An aspartate on a helix of the target, flanked by aliphatic side chains, lay in the middle of the site examined here. The target was a sigma factor-like helix-turn-helix DNA-binding protein from Clostridium, and the binder was a 117-residue nanobody. No binding measurements entered this work; every structure and every effect was predicted.

Target sequence: MNNTAKRIKKYKELKADIVDIDIRLEDKEDKQLLEVRRAKELEVRRIENALTVLTDPHKEIIEEVLINNRNYSYMQERLNLSYSRVKQLEGIALKKMQKYLP

Starting nanobody, numbered sequentially rather than by an antibody scheme: EVQLVESGGGLVQPGRSLTLSCAASGFTVSFNTMGWYRQAPGKQRELVAAIYDRVIRYADSVKGRFTISRDNAKNSIYLQMNSLRPEDTALYYCAARLWFPPFTSYWGQGTQVTVSS

The two are predicted to dock like this:
Amino acid sequence: MNNTAKRIKKYKELKADIVDIDIRLEDKEDKQLLEVRRAKELEVRRIENALTVLTDPHKEIIEEVLINNRNYSYMQERLNLSYSRVKQLEGIALKKMQKYLP
Amino acid sequence: EVQLVESGGGLVQPGRSLTLSCAASGFTVSFNTMGWYRQAPGKQRELVAAIYDRVIRYADSVKGRFTISRDNAKNSIYLQMNSLRPEDTALYYCAARLWFPPFTSYWGQGTQVTVSS
């Protein structure tokens, strides 16, 4: 899987981790956990910033496939496009986002 | 200058509903993890629900019955409590984990919820 795609797929997990970390910090202060939380928030912000460079259908493909974990057949039906065309558009979107996810 | 003000507690019969509110000042609720905690007499404080951005977490004991929400315009969070049970009786606190120094949490004074027939 493309390295940029791997980072984007973690978007929801990163946010869930942040909530869990914040709950754990209410029980006990932990400087290492604070640093982990900061790193995860920075990654969330980077992904969100990278998404702002996209327009549809690129943005919709990234959001539904990589973030919302929809299969490609869902996007094929939604956009009325072949599998290869959806994959091509995904690749173009990832290339655009890669500049903001070094 | 950070303040959290809870309201909406009271005495209700089992099976009824209540809505708790928490108005925040001195910080922005949407940028921080906000939560509802509760403490029954003689028990440790426990998480009820937390919200960060669009991510929500519930304690297993309230899942399906309670709903946390946020109103960014009013800088407030809410807890809709449906199908209340006597074991939900507790002092309910609004809490915030801030990312501005000193990197600490703030707590409201709490609002009492008593579920009794």

In the starting model that aspartate, target Asp22, formed a hydrogen bond with Thr33 of the nanobody's CDR1. CDR2 covered the target's Ile18, Val19 and Ile23 and reached the charged Lys15 and Asp20. CDR3 met Glu26 and Glu29, along with Leu34, Arg37 and Arg38 of the following helix. Each variant was built on the running best and ranked against it.

When Arg57Asn was introduced in CDR2, the predicted complex was weaker. Arg57 had rested against target Val19 and Ile23 while forming a salt bridge with Asp20. The variant could not be placed reliably, so its contacts were unknown, but a short, neutral asparagine presumably could not reproduce that combination of packing and charge pairing.

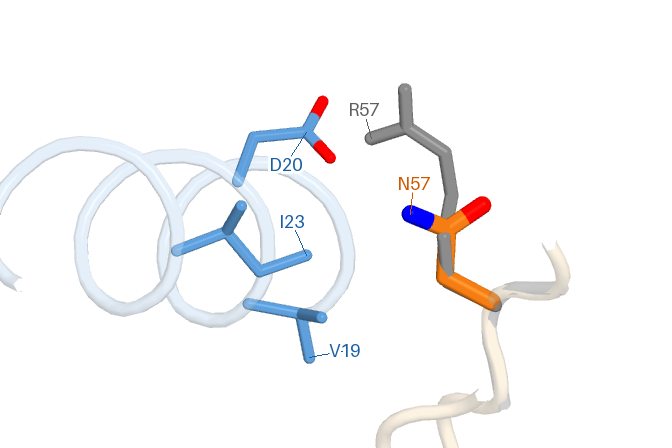
Arg57Asn laid onto the earlier design's pose near target Val19, Asp20 and Ile23, with the old side chain in gray, the new one in orange and target residues in blue. Here and below, any dashes link polar atoms that lie close in one sampled model; the text counts only contacts that most of the models share.

Relative to the running best, Phe31Arg in CDR1 was predicted to bind better, and it was carried forward. Phe31 had made no consistent contact, whereas the arginine formed a salt bridge with target Glu48, a gain that apparently outweighed the nearby like charge of Arg45. In CDR3, Trp99 moved from target Leu34 and Arg37 to Glu41, and Phe103 took up contact with Leu34.

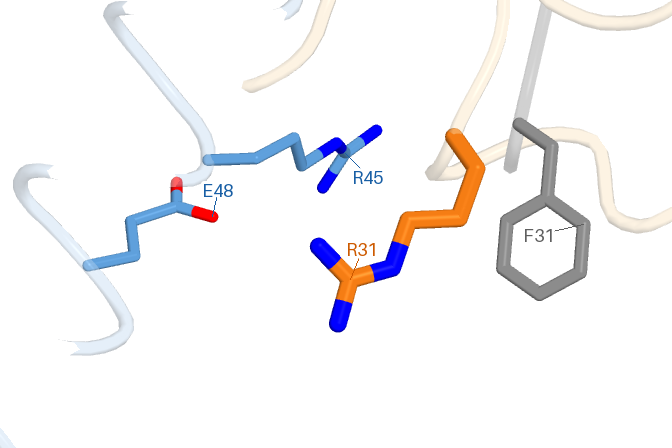
Phe31Arg with target Arg45 and Glu48.

As a result of Val55Thr in CDR2, predicted affinity decreased. Valine had touched target Lys15, Ala16 and Val19, and threonine lost the contact with Lys15. The side chains are similar in shape, so exchanging a methyl for a hydroxyl probably made a poorer match to this largely nonpolar patch.

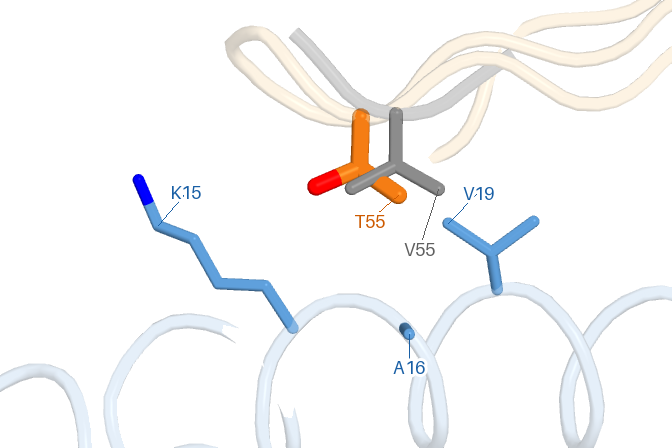
Val55Thr with target Lys15, Ala16 and Val19.

Taken as a whole, the Val55Leu+Arg97Asp variant was expected to bind far less tightly than the running best, and it gave no dependable binding geometry. Arg97 in CDR3 had lain against target Asp22 and Leu25, hydrogen-bonded to the Leu25 backbone and formed salt bridges with Glu26 and Glu29. An aspartate would plausibly be repelled by this acidic cluster. The larger leucine might also have fitted poorly against target Lys15, Ala16 and Val19, and the effects could not be separated.

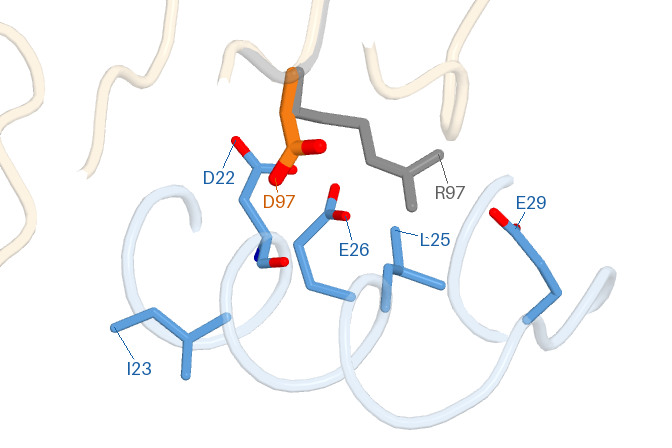
Arg97Asp laid onto the earlier design's pose, with target Asp22, Ile23, Leu25, Glu26 and Glu29.

In the screen, Arg57Lys was predicted to weaken binding greatly. No reliable placement emerged, although lysine retained the positive charge that had paired with target Asp20. Together with the asparagine result, this suggested that charge alone was insufficient, and that arginine's reach and flat guanidinium group let it engage Asp20 while covering Val19 and Ile23.

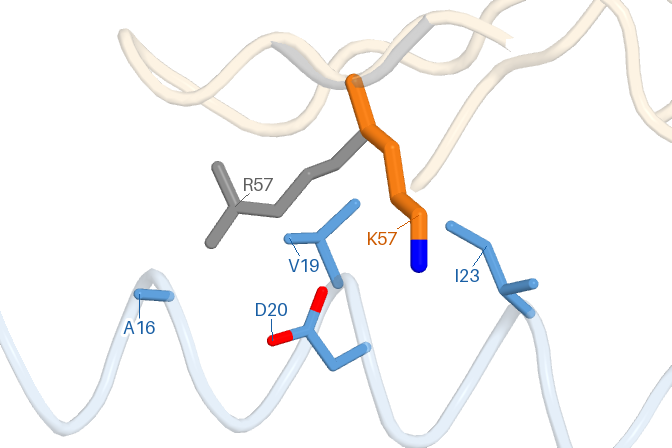
Arg57Lys laid onto the earlier design's pose, with target Ala16, Val19, Asp20 and Ile23.

Arg54Asp+Trp99Val amounted to a large gain in predicted binding and became the running best. In CDR2, Arg54 had lacked a steady partner, and the aspartate formed a salt bridge with target Lys15. In CDR3, the tryptophan's contact with target Glu41 gave way to valine packing against Arg37. Better charge matching and an easier fit for the smaller side chain were both plausible contributions, but neither mutation was tested alone.

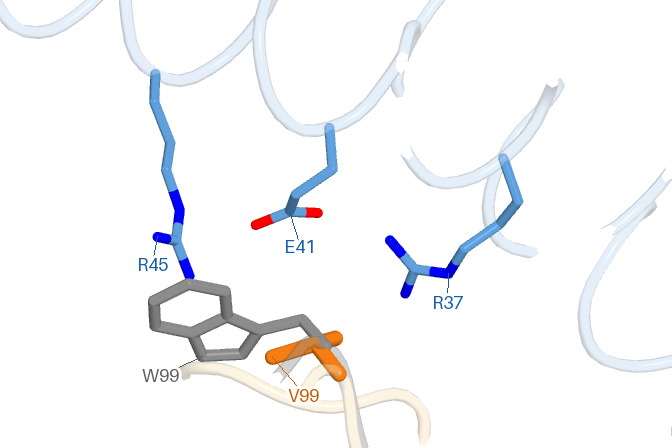
Trp99Val with target Arg37, Glu41 and Arg45.

With Thr33Pro in place, the modelled complex was much weaker. Threonine had both packed against and hydrogen-bonded to target Asp22, while proline, which has no hydrogen-bond donor, only grazed Ile18, Asp22 and Arg37. The disturbance extended to CDR2, where Ala50 left target Ile23 and Asp54 lost its salt bridge with Lys15. Thr33 therefore seemed to help seat the neighbouring loop as well.

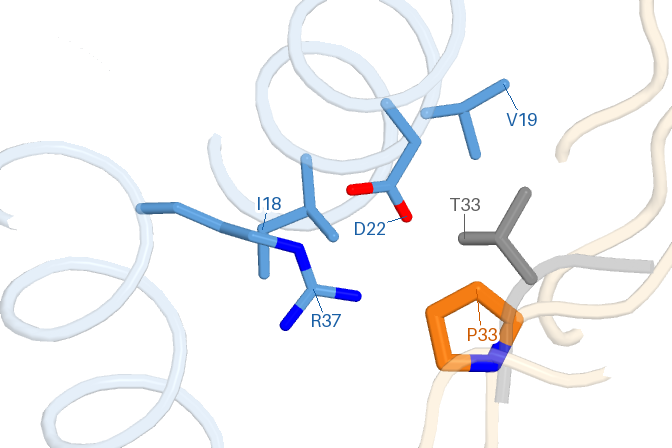
Thr33Pro with target Ile18, Val19, Asp22 and Arg37.

Against the running best, Asp54Gln was computed to be worse. Glutamine still reached target Lys15, but through a neutral hydrogen bond in place of the salt bridge. This comparison isolated position 54 and supported the inference that a negative charge was useful there.

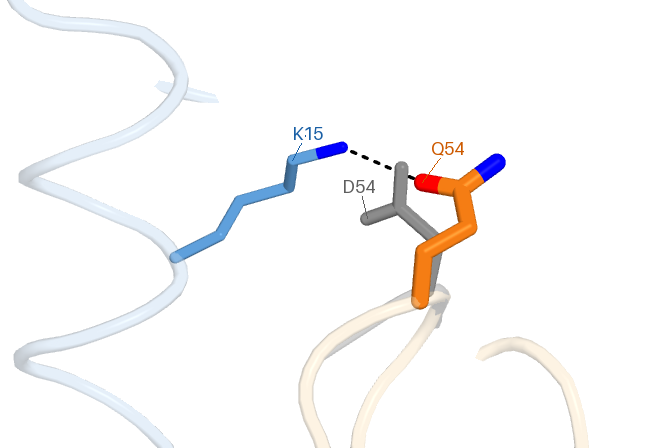
Asp54Gln with target Lys15.

Following Pro101Gly in CDR3, predicted affinity increased, and the mutation was retained. Proline had made no lasting contact, whereas the glycine backbone hydrogen-bonded to target Arg38. So did the backbone of binder Val99, and both Val99 and Tyr52 gained packing against target Glu41. In exchange, binder Arg97 lost its salt bridge with Glu29, and Phe103 left Arg38. Removing the rigid proline ring may have let the loop turn its backbone toward the target.

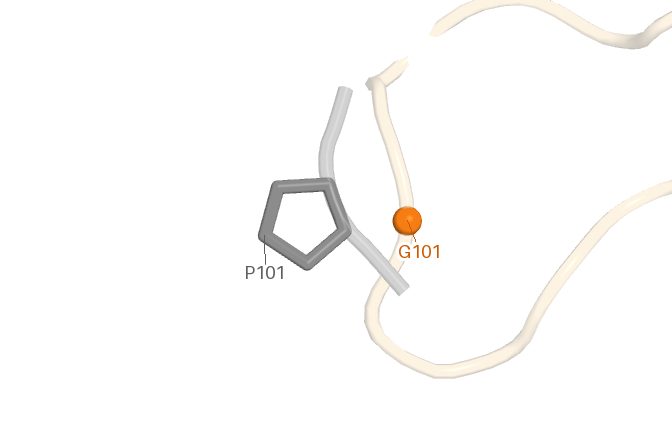
Pro101Gly, with no target residue near enough to be drawn.

As a single change, Asp53Met in CDR2 was expected to give tighter binding, and this variant became the running best. Asp53 had packed against target Lys15 and formed a salt bridge with it, but had also sat close to the like charge of Glu48. Methionine kept only the packing, so relief of that repulsion may have been worth more than the ion pair.

Contacts also shifted elsewhere. Binder Arg97 regained its bonds to target Glu29 and the Leu25 backbone, and Val99 reached Leu34. Tyr52 and Val99 no longer packed against target Glu41, and Gly101 lost its hydrogen bond to Arg38.

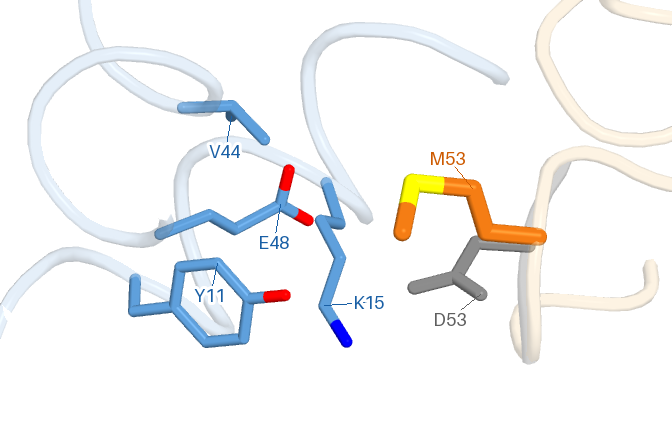
Asp53Met with target Tyr11, Lys15, Val44 and Glu48.

Ser105Ala in CDR3 was predicted to weaken binding. Serine had hydrogen-bonded to target Glu26, which alanine, lacking the hydroxyl, scarcely reached. Binder Arg97 also lost its bonds to Glu29 and the Leu25 backbone, and Val99 left Leu34. Contacts gained by binder Val99, Gly101 and Phe103 apparently did not compensate for the thinner polar network at this acidic end of the site.

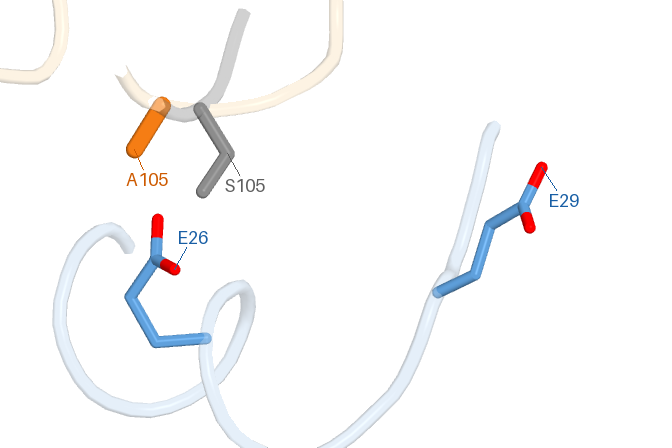
Ser105Ala with target Glu26 and Glu29.

Arg31Glu+Phe100His represented a large loss in predicted binding. In the running best, Arg31 formed salt bridges with target Glu41 and Glu48, and Phe100 in CDR3 lay against Arg38, Glu41 and Leu42. The new glutamate only brushed Glu41, and the histidine held no steady contact. Binder Tyr52 and Val99 also lost their hydrogen bonds to Glu41 and Arg38, respectively. Charge reversal beside acidic residues and the loss of hydrophobic packing could each have contributed, in unknown proportions.

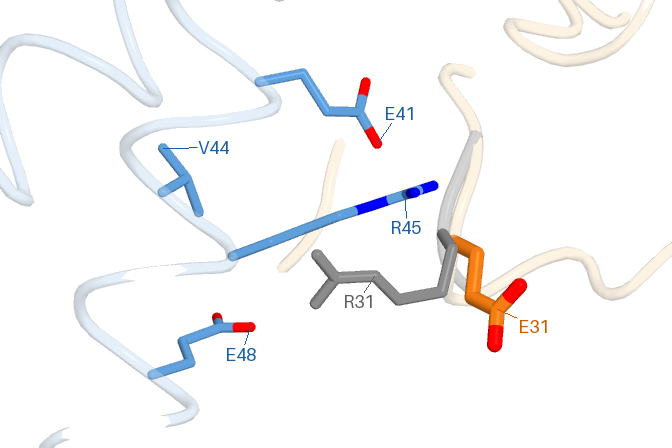
Arg31Glu with target Glu41, Val44, Arg45 and Glu48.

When Tyr52Arg was introduced in CDR2, the computed complex was weaker. Tyrosine had covered target Lys15, Ile18 and Val19 and hydrogen-bonded to Glu41. Arginine kept Ile18 and Val19 and formed a salt bridge with Glu41, but it gave up Lys15 and brought a positive charge close to Arg37. Binder Arg57 also slipped off Val19, and the CDR3 contacts rearranged. A neutral aromatic ring seemed better suited to a nonpolar patch bordered by charges of both signs.

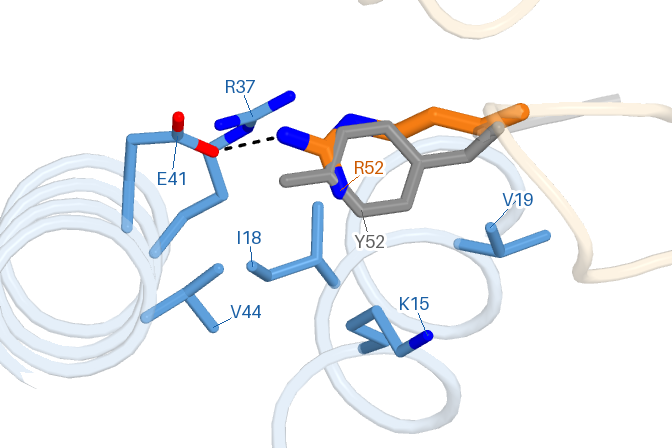
Tyr52Arg with target Lys15, Ile18, Val19, Arg37, Glu41 and Val44.

Taken together, Thr33Ile+Ser105Tyr was expected to bind far less tightly than the running best, and no trustworthy arrangement of the complex was found. Thr33 and Ser105 had hydrogen-bonded to target Asp22 and Glu26, respectively. Isoleucine has no hydroxyl, and tyrosine carries its own much farther from the backbone. Lost hydrogen bonds or added bulk were thus likely causes, though neither mutation could be singled out.

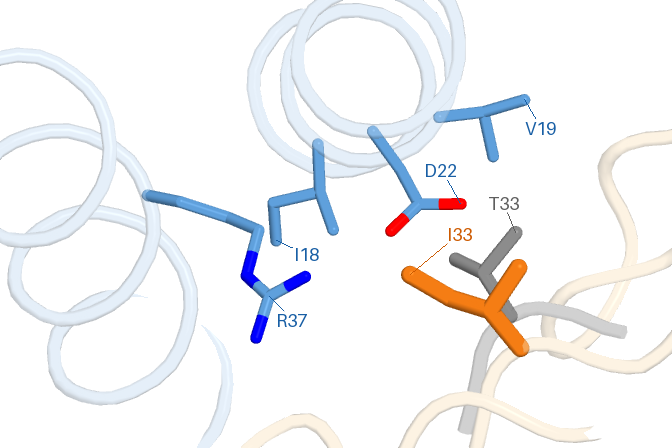
Thr33Ile with target Ile18, Val19, Asp22 and Arg37.

The calculations predicted that Tyr52Gln would weaken binding greatly. The variant's position on the target was too uncertain for contacts to be assigned. Glutamine can form hydrogen bonds, but it lacks the broad ring that had spanned target Lys15, Ile18 and Val19. As with arginine at this position, the result pointed to a need for the tyrosine's packing surface.

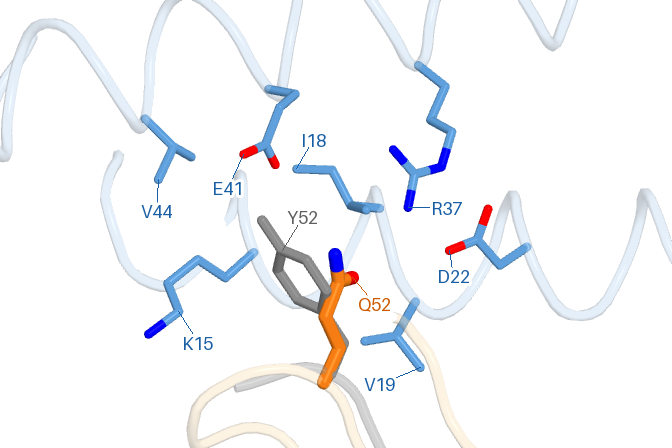
Tyr52Gln with target Lys15, Ile18, Val19, Asp22, Arg37, Glu41 and Val44.

Met53Tyr came out as a loss for predicted binding. Tyrosine preserved the contact with target Lys15 and added packing and a hydrogen bond with Glu48, while binder Phe100 gained contact with Arg45. However, binder Arg31 lost its salt bridges with Glu41 and Glu48. The ring probably competed with Arg31 for the same part of the target, displacing interactions more valuable than those it added.

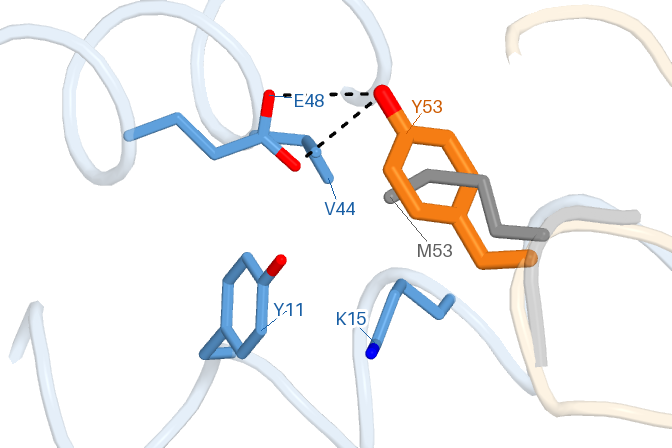
Met53Tyr with target Tyr11, Lys15, Val44 and Glu48.

On introduction of Thr33Asn, the modelled complex was much weaker. Like threonine, asparagine packed against and hydrogen-bonded to target Asp22, so the local contacts did not explain the result. Farther away, binder Ala50 and Arg57 lost contact with Ile23, and framework Tyr37 with Glu26. Read alongside the proline and isoleucine variants, this suggested that threonine's compact shape mattered in addition to its hydrogen bond.

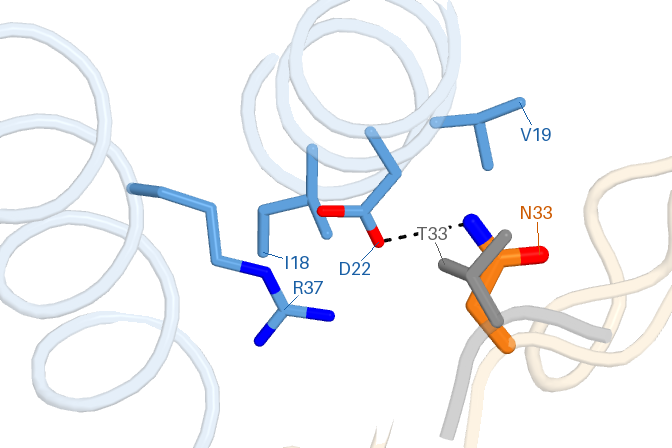
Thr33Asn with target Ile18, Val19, Asp22 and Arg37.

The best design overall was Phe31Arg+Asp53Met+Arg54Asp+Trp99Val+Pro101Gly. It was predicted to bind far better than the start, and its interface was modelled with confidence.

Final sequence: EVQLVESGGGLVQPGRSLTLSCAASGFTVSRNTMGWYRQAPGKQRELVAAIYMDVIRYADSVKGRFTISRDNAKNSIYLQMNSLRPEDTALYYCAARLVFGPFTSYWGQGTQVTVSS

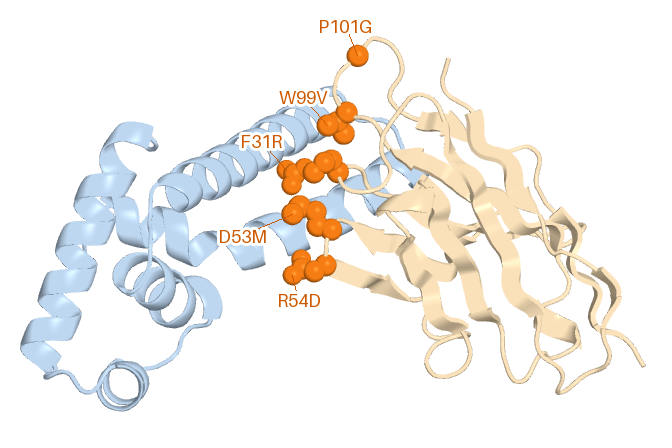
The whole final complex, with the target in pale blue, the binder in pale orange and the side chains that differ from the start as orange spheres.

At the centre of the site, the predictions favored a small hydroxyl-bearing Thr33 against target Asp22 and close packing over Ile18, Val19 and Ile23. That packing came from the binder's aromatic Tyr52, its nonpolar Leu47, Ala50 and Val55, and Arg57, which also paired with target Asp20.

Around this centre they favored complementary charges, with binder Arg31 facing Glu41 and Glu48, Asp54 facing Lys15, and Arg97 facing Glu26 and Glu29. Ser105 and the framework residues Tyr37 and Trp107 further engaged target Glu26. Position 53 did best with a neutral, flexible methionine. The preferred CDR3 combined hydrophobic Val99 and Phe100, lying along the target helix from Leu34 to Leu42, with a glycine at 101.

The predictions disfavored every replacement tried for binder Thr33, Tyr52 and Arg57, even those that kept a charge or a hydrogen bond. They also disfavored a polar threonine at 55, loss of the charge at 54 or the hydroxyl at 105, and, on the evidence of paired mutations only, acidic residues at 31 and 97. A bulky ring at 53 was likewise best avoided, as its added contacts came with the loss of a neighbour's salt bridges.